# Editing a minibinder against an Aspergillus LRAT domain protein

A protein surface made largely of loops, with oily and charged side chains interspersed, poses an awkward chemical problem. A binder must cover nonpolar patches without stranding polar groups away from water. The target here was such a surface on an LRAT domain-containing protein from Aspergillus, and the binder was a 73-residue miniprotein. Nothing here was measured: all structures and outcomes are predictions.

Target sequence: MSHKLFILVYRGDPLDYSEYRHTALYVQFESKERSVLHIIGTQGLFRYVEYVGADPMELGDLVRVVPVTDLSGSGEDDEEAIRETVARTPVRNGHLDLEWNCQHWVGDALGRLVERGWVTQDERAAAIDKMTDACLEARDDQYVAT

Starting design: GRRVRVTEVGGVRPITRDEQRRINAAEAERVQEDPEYYAALLRRPGYTPEFIREVLELFEDPDLYLERRRRRR

In silico complex, binder last:
């Protein structure tokens, strides 16, 4: 048994724009604990939070669950290291970072998991591609006024 | 329409100021008008009354909020 890693994608409500779709990491640990790991807030005021024991369906209008990988060579001993690696992913709240959001954070967090050897570059790239496709399905930015 | 392939998450286009204002206004209205929604936020980790107030201040006037924060640095 291994830890299982996913990306969650939520529909925007009441407005559904590609950039505004919320994304999070979701881990089903080998210990059977489940956590959502994400940033909350908005541009300029993001904050990292782990939601231990969360039901992903209760956080919003969940539209996609993207499998990333089973975390290779991992076990319960790696659980805290995985949490710490994700939690230390930089959060950008500077006045020059207003285009940075939760989708970038997920990509950055996955990159750190690649550096630790738990996720491969190919797995990260494939997961981000699927996450991006899910975000691009947003309807409201397809009808921008002409 | 044409699809744009993105190698990193940064290829989803930046949200415009008008789009941001509309999203912020809708969320601010929900927070202020729906006590059950506000209560549900407070039960989630990281959502304190102070954090929510700060977010609402940002939503009301983003440029003023960010300017005040910049001056504190």
């Amino acid at each position: 048994m291994s830890h299982k890693l996913f990306i969650l994608v939520y529909r925007g409500d009441p407005l559904d724009y590609s950039e505004y779709r919320h994304t999070a990491l979701y881990v089903q640990f080998e210990s059977k604990e489940r956590s959502v790991l994400h940033i909350i807030g908005t541009q300029g005021l993001f904050r990292y939070v782990e939601y231990v024991g969360a039901d992903p369906m209760e956080l919003g209008d969940l539209v996609r669950v993207v499998p990333v990988t089973d975390l290779s060579g991992s076990g319960e001993d790696d659980e805290e290291a995985i949490r710490e690696t994700v939690a230390r992913t930089p959060v950008r709240n500077g006045h020059l970072d207003l285009e940075w959001n939760c989708q970038h954070w997920v990509g950055d967090a996955l990159g750190r998991l690649v550096e630790r050897g738990w996720v491969t570059q190919d797995e990260r790239a494939a997961a981000i591609d699927k996450m991006t496709d899910a975000c691009l399905e947003a309807r409201d930015d397809q009808y921008v006024a002409t | 329409g044409r699809r744009v392939r993105v190698t990193e998450v940064g290829g989803v286009r930046p949200i415009t100021r008008d789009e941001q204002r509309r999203i912020n206004a809708a969320e601010a209205e929900r927070v202020q008008e729906d006590p059950e929604y506000y209560a549900a936020l407070l039960r989630r980790p990281g959502y304190t009354p102070e954090f929510i107030r700060e977010v609402l201040e940002l939503f009301e006037d983003p440029d003023l909020y960010l300017e005040r924060r910049r001056r504190r640095r």

The starting design could not be placed on the target with confidence. A script chose the edits, and each variant was built from the best design so far and compared with it.

1. F51Y, in the binder's third helix, ranked about the same as the start. The variant did settle into a defined pose, with the tyrosine against target I40 and R47 and hydrogen bonded to the backbone of target L45. An aromatic ring could evidently fit there, but with no overall gain the edit was not kept.

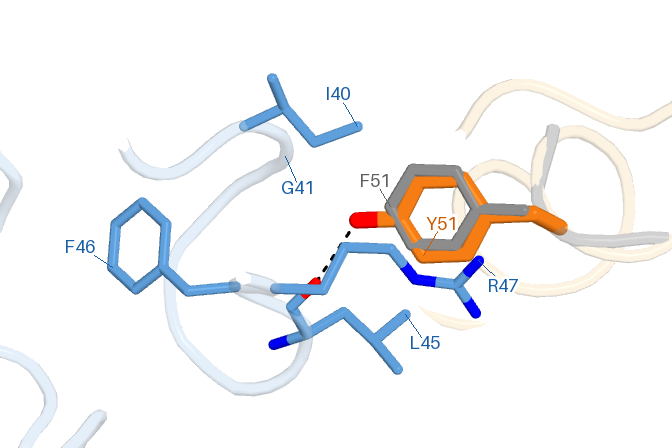
F51Y near target I40, L45 and R47, with the old side chain gray, the new one orange and target residues blue. Here and below, any dashes link polar atoms that lie close in one sampled model; the discussion ignores those that don't recur across predictions.

2. E19M in the first helix, together with P45L in a loop, ranked worse. The pair replaced a charge with a flexible nonpolar chain and removed a proline's backbone constraint. Neither design had a reliable pose, so contacts could not explain the decline. The start remained the best design so far.

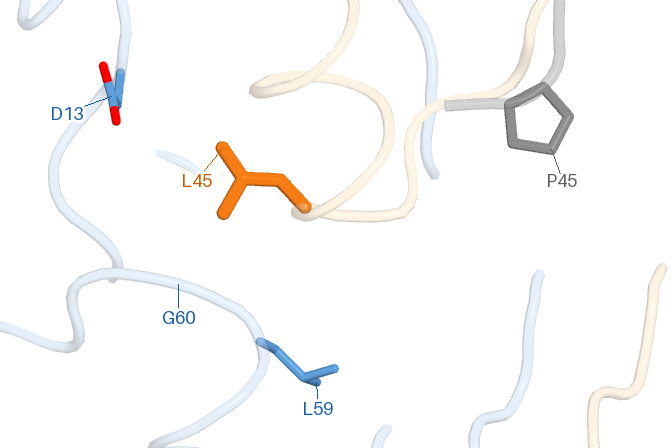
P45L near target D13, L59 and G60, with the old binder superimposed on the new pose.

3. The loop edit R13K left the ranking essentially unchanged. Lysine preserved the positive charge while offering fewer hydrogen bond donors than arginine. The binder's placement stayed uncertain, and R13 was retained.

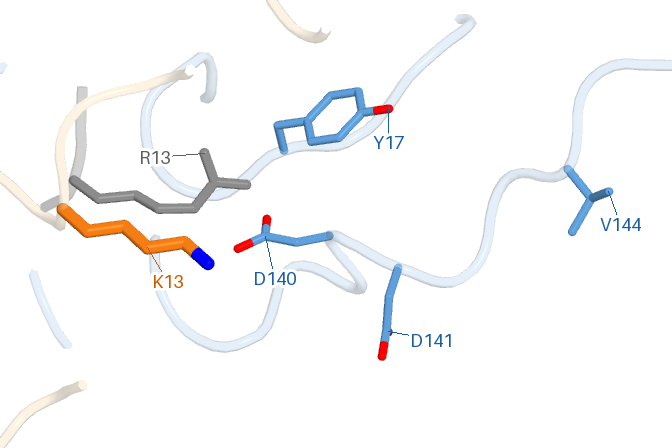
R13K near target Y17, D140, D141 and V144.

4. With E19L in the first helix and R70A in the fourth, the design was predicted to bind better. A credible pose emerged, in which binder L19 lay against target Y17 and E19, while A70 had no consistent partner. Leucine plausibly suited the tyrosine ring and removed a repulsion between two glutamates, although the edits were not tested separately. Both were carried forward.

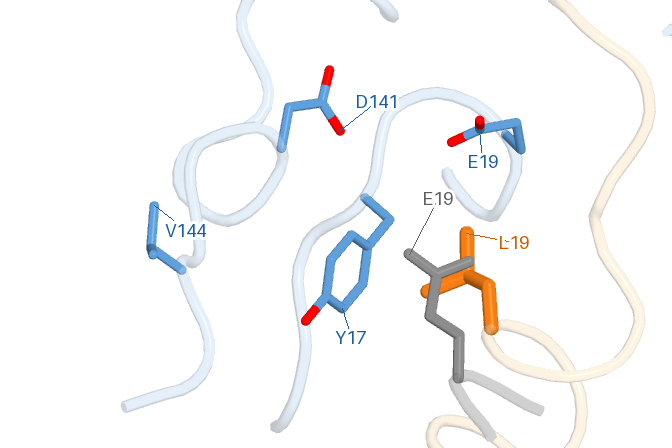
E19L near target Y17, E19, D141 and V144.

5. Combining the loop edit G46N with L66F in the fourth helix gave a worse rank. Binder G46 had only grazed target I40, R47 and V49, and L66 had brushed target G44, H95 and L98. With both enlarged, the pose became uncertain. The loop may have needed glycine's flexibility, or the phenylalanine may have lacked room. Neither edit was kept.

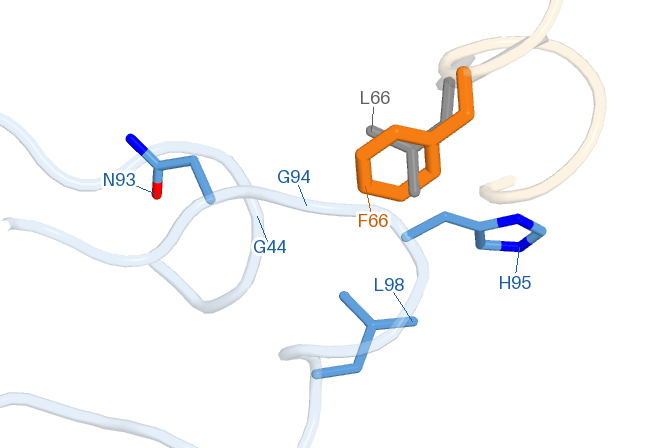
L66F near target G44, H95 and L98.

6. F51E and R69E together ranked far worse and were discarded. Binder F51 had rested on target I40, G41, L45 and R47, while R69, in the fourth helix, had hydrogen bonded to the backbone of target G44 and N93. No dependable pose survived. Either edit could have been responsible: glutamate is a poor cover for a nonpolar patch, and it cannot donate hydrogen bonds to backbone carbonyls as arginine can.

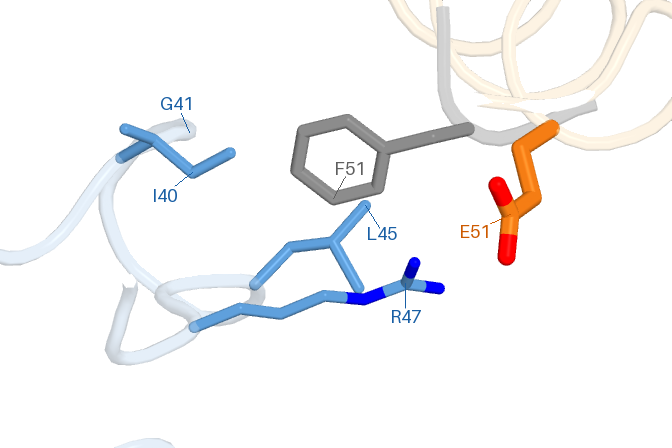
F51E near target I40, G41, L45 and R47, with the variant superimposed on the earlier pose.

7. Worse binding was predicted for I15F, in a loop, paired with E54D in the third helix. Binder residue 15 moved from target E19 to Y20 and E99. E54 had touched target L45 and formed a salt bridge with target R47, but the shorter aspartate lost the bridge and hardly reached L45. Binder V9 and P14 also lost contact with target G107 and E99, respectively. Keeping the charge without the reach may have contributed, and both edits were dropped.

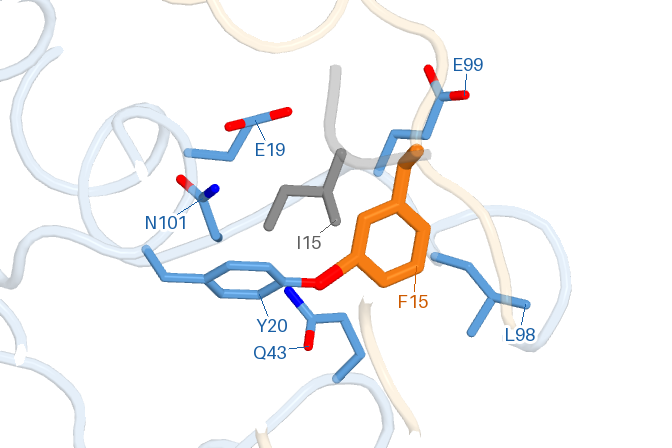
I15F near target E19, Y20, E99 and N101.

8. On its own, F51M ranked worse. Phenylalanine's contacts with target I40, G41, L45 and R47 gave way to an uncertain pose. Since methionine is also nonpolar, greasiness alone seemed insufficient. The patch probably favored a flat, rigid ring, consistent with tyrosine being tolerated in the starting design. F51 stayed.

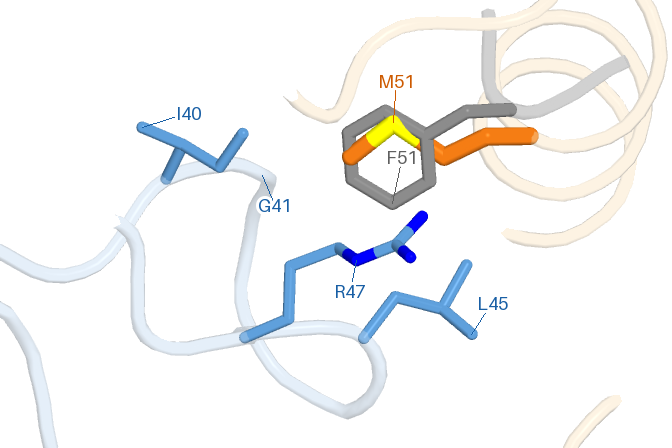
F51M near target I40, G41, L45 and R47.

9. The variant carrying I23L in the first helix and P45Y was predicted to bind far worse. Binder I23 had nestled against target L15, Y17 and Y20, and P45 against target Y51. Afterward, the binder could not be placed reliably. Both new residues were capable of nonpolar packing, so shape or loop geometry was the likelier problem, though the cause could not be assigned to either. The pair was set aside.

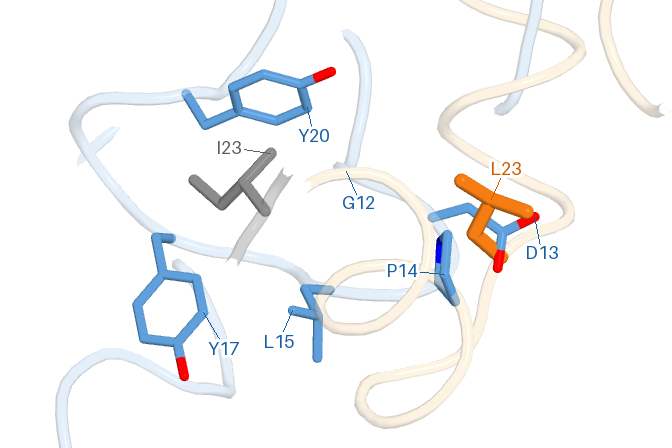
I23L near target L15, Y17 and Y20, with the variant superimposed on the earlier pose.

10. V55L, in the third helix, ranked better. Valine had touched only target L45, whereas leucine also reached target G41. Glycine leaves its backbone exposed, and the longer side chain probably covered that surface more fully. Elsewhere, binder R5 gained a salt bridge with target D133 and binder R30 met target P14, while binder V9, I23 and R44 lost contacts with target G107, Y17 and L59, respectively. This became the best design so far.

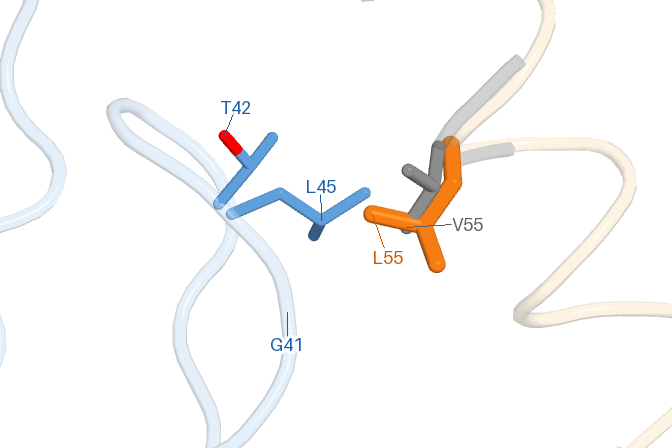
V55L near target G41, T42 and L45.

11. A far worse rank followed the single edit P45D. Proline had sat against target Y51, and with aspartate there was no longer a trustworthy pose. Proline rings pack well on aromatic side chains and also stiffen loops, so the edit may have removed both benefits. That would fit the declines in the paired variants with leucine or tyrosine here. P45 was retained.

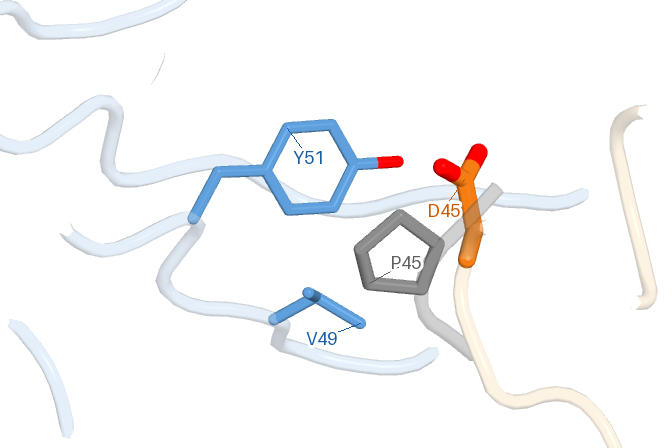
P45D near target V49 and Y51, with the variant superimposed on the earlier pose.

12. The loop edit Y47N, made alongside L66P, was predicted to bind worse. Binder Y47 had leaned on target I40, which the smaller asparagine only skimmed. L66 had contacted target H95 and L98, but proline found no stable partner and may have distorted the fourth helix. Binder R69 lost both backbone hydrogen bonds, and R30 left target P14. New contacts from binder I15 and Q20 did not make up the difference, so neither edit was adopted.

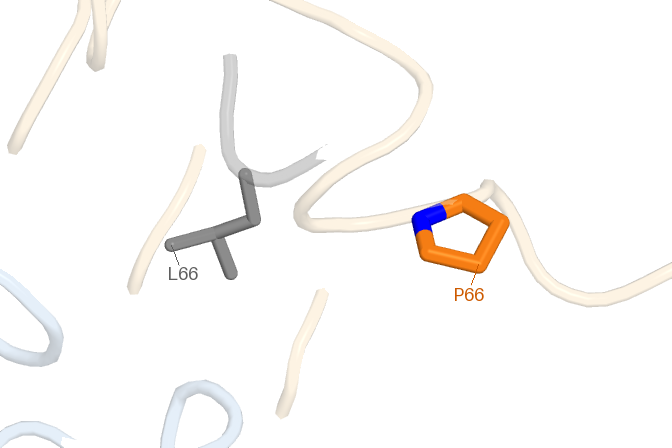
L66P, with the old binder superimposed on the new pose and no target residue close enough to draw.

13. R44E in a loop and Y65T in the fourth helix together ranked worse. Both positions were peripheral: residue 44 went from light contact with target Y51 and L59 to L59 alone, and residue 65 lost its faint touch on target L45. Binder A70 replaced L66 against target H95, and R69 lost its hydrogen bond to target N93. These changes suggested that the fourth helix had shifted, and the edits were dropped.

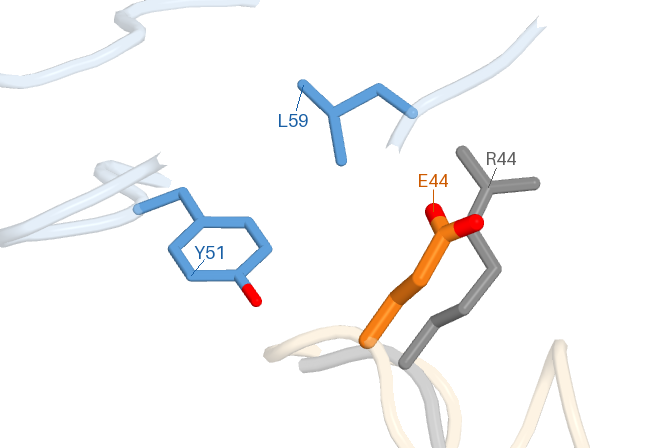
R44E near target Y51 and L59.

14. Binding was predicted to be far worse with P45L and F51M combined. Proline's contact with target Y51 and phenylalanine's with target I40, G41, L45 and R47 disappeared along with any clear pose. Each position had already proved sensitive when edited alone, and two flexible nonpolar chains apparently could not stand in for the rings. Both original residues stayed.

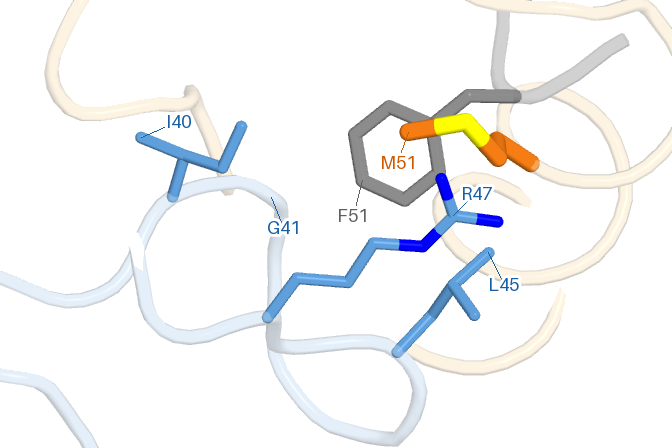
F51M near target I40, G41, L45 and R47, with the variant superimposed on the earlier pose.

15. L19A with L55K ranked far worse. The leucines had covered target Y17 on one side of the site and target G41 and L45 on the other, and without them the pose was unresolved. Alanine may have been too short, or lysine's charge unwelcome beside a nonpolar patch. Their shares could not be separated, and both leucines were kept.

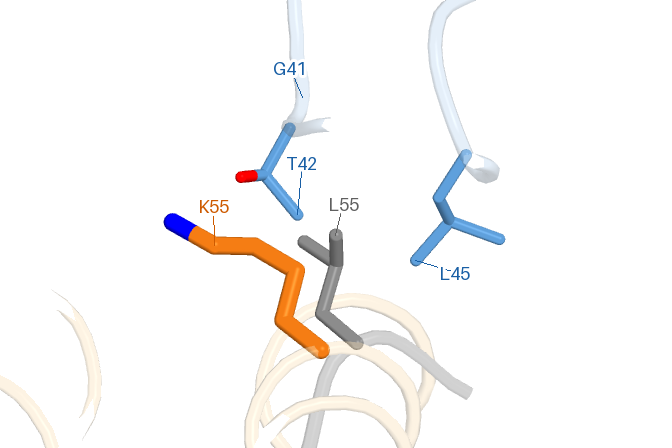
L55K near target G41, T42 and L45.

16. Two edits in the first helix, Q20M and I23V, were predicted to bind better. Binder residue 20 traded a hydrogen bond with target Q43 for nonpolar contact with target L98. Residue 23 kept target Y20 and exchanged target L15 for Y17. Binder V9 gained target G107 and I128, and I15 gained target Y20, although some contacts from binder R5, V12 and A26 were lost, including the salt bridge to target D133. The smaller valine may have let the helix reseat while methionine added packing, but neither was tested alone. Both were kept.

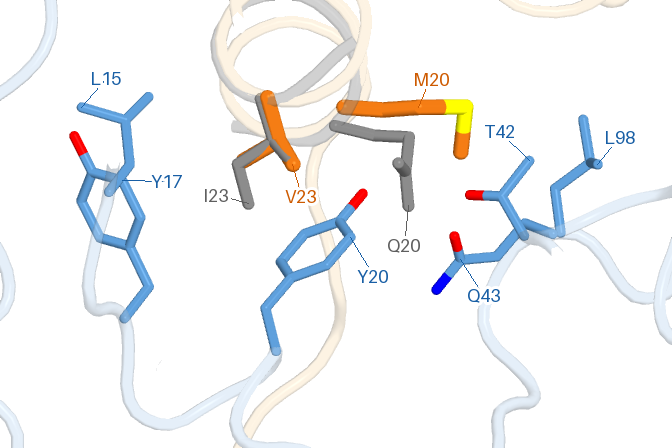
I23V and Q20M near target L15, Y17, Y20, Q43 and L98.

That last variant was the best overall. Carrying E19L, Q20M, I23V, V55L and R70A, it ranked far better than the start and had a confidently predicted interface.

Final design: GRRVRVTEVGGVRPITRDLMRRVNAAEAERVQEDPEYYAALLRRPGYTPEFIRELLELFEDPDLYLERRARRR

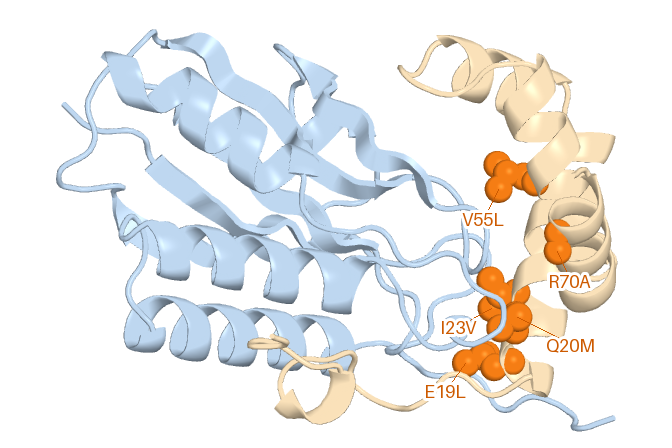
The final complex, with the target pale blue, the binder pale orange and side chains that differ from the start as orange spheres.

## What this target wants

The predictions favor nonpolar coverage of two regions. At target I40 through R47, they favor an aromatic ring at binder position 51 and leucine at 55, supported by binder Y47, L58 and F59, with proline at 45 against nearby target Y51. At target Y17 and Y20, they favor leucine at binder position 19 and compact valine at 23, while binder M20 and L66 cover target L98. The evidence is firmest for positions 45, 51 and 55, which were edited alone.

Long polar side chains completed the modelled interface. Binder E54, R13 and R30 formed salt bridges with target R47, E19 and D13, respectively, and binder R69 bonded to the backbone of target G44 and N93.

The predictions argue against replacing P45 or exchanging the ring at 51 for a flexible chain. More tentatively, from paired edits, they disfavor charges at 51 or 55, a shorter acid at 54, an acid at 69 and proline within the fourth helix.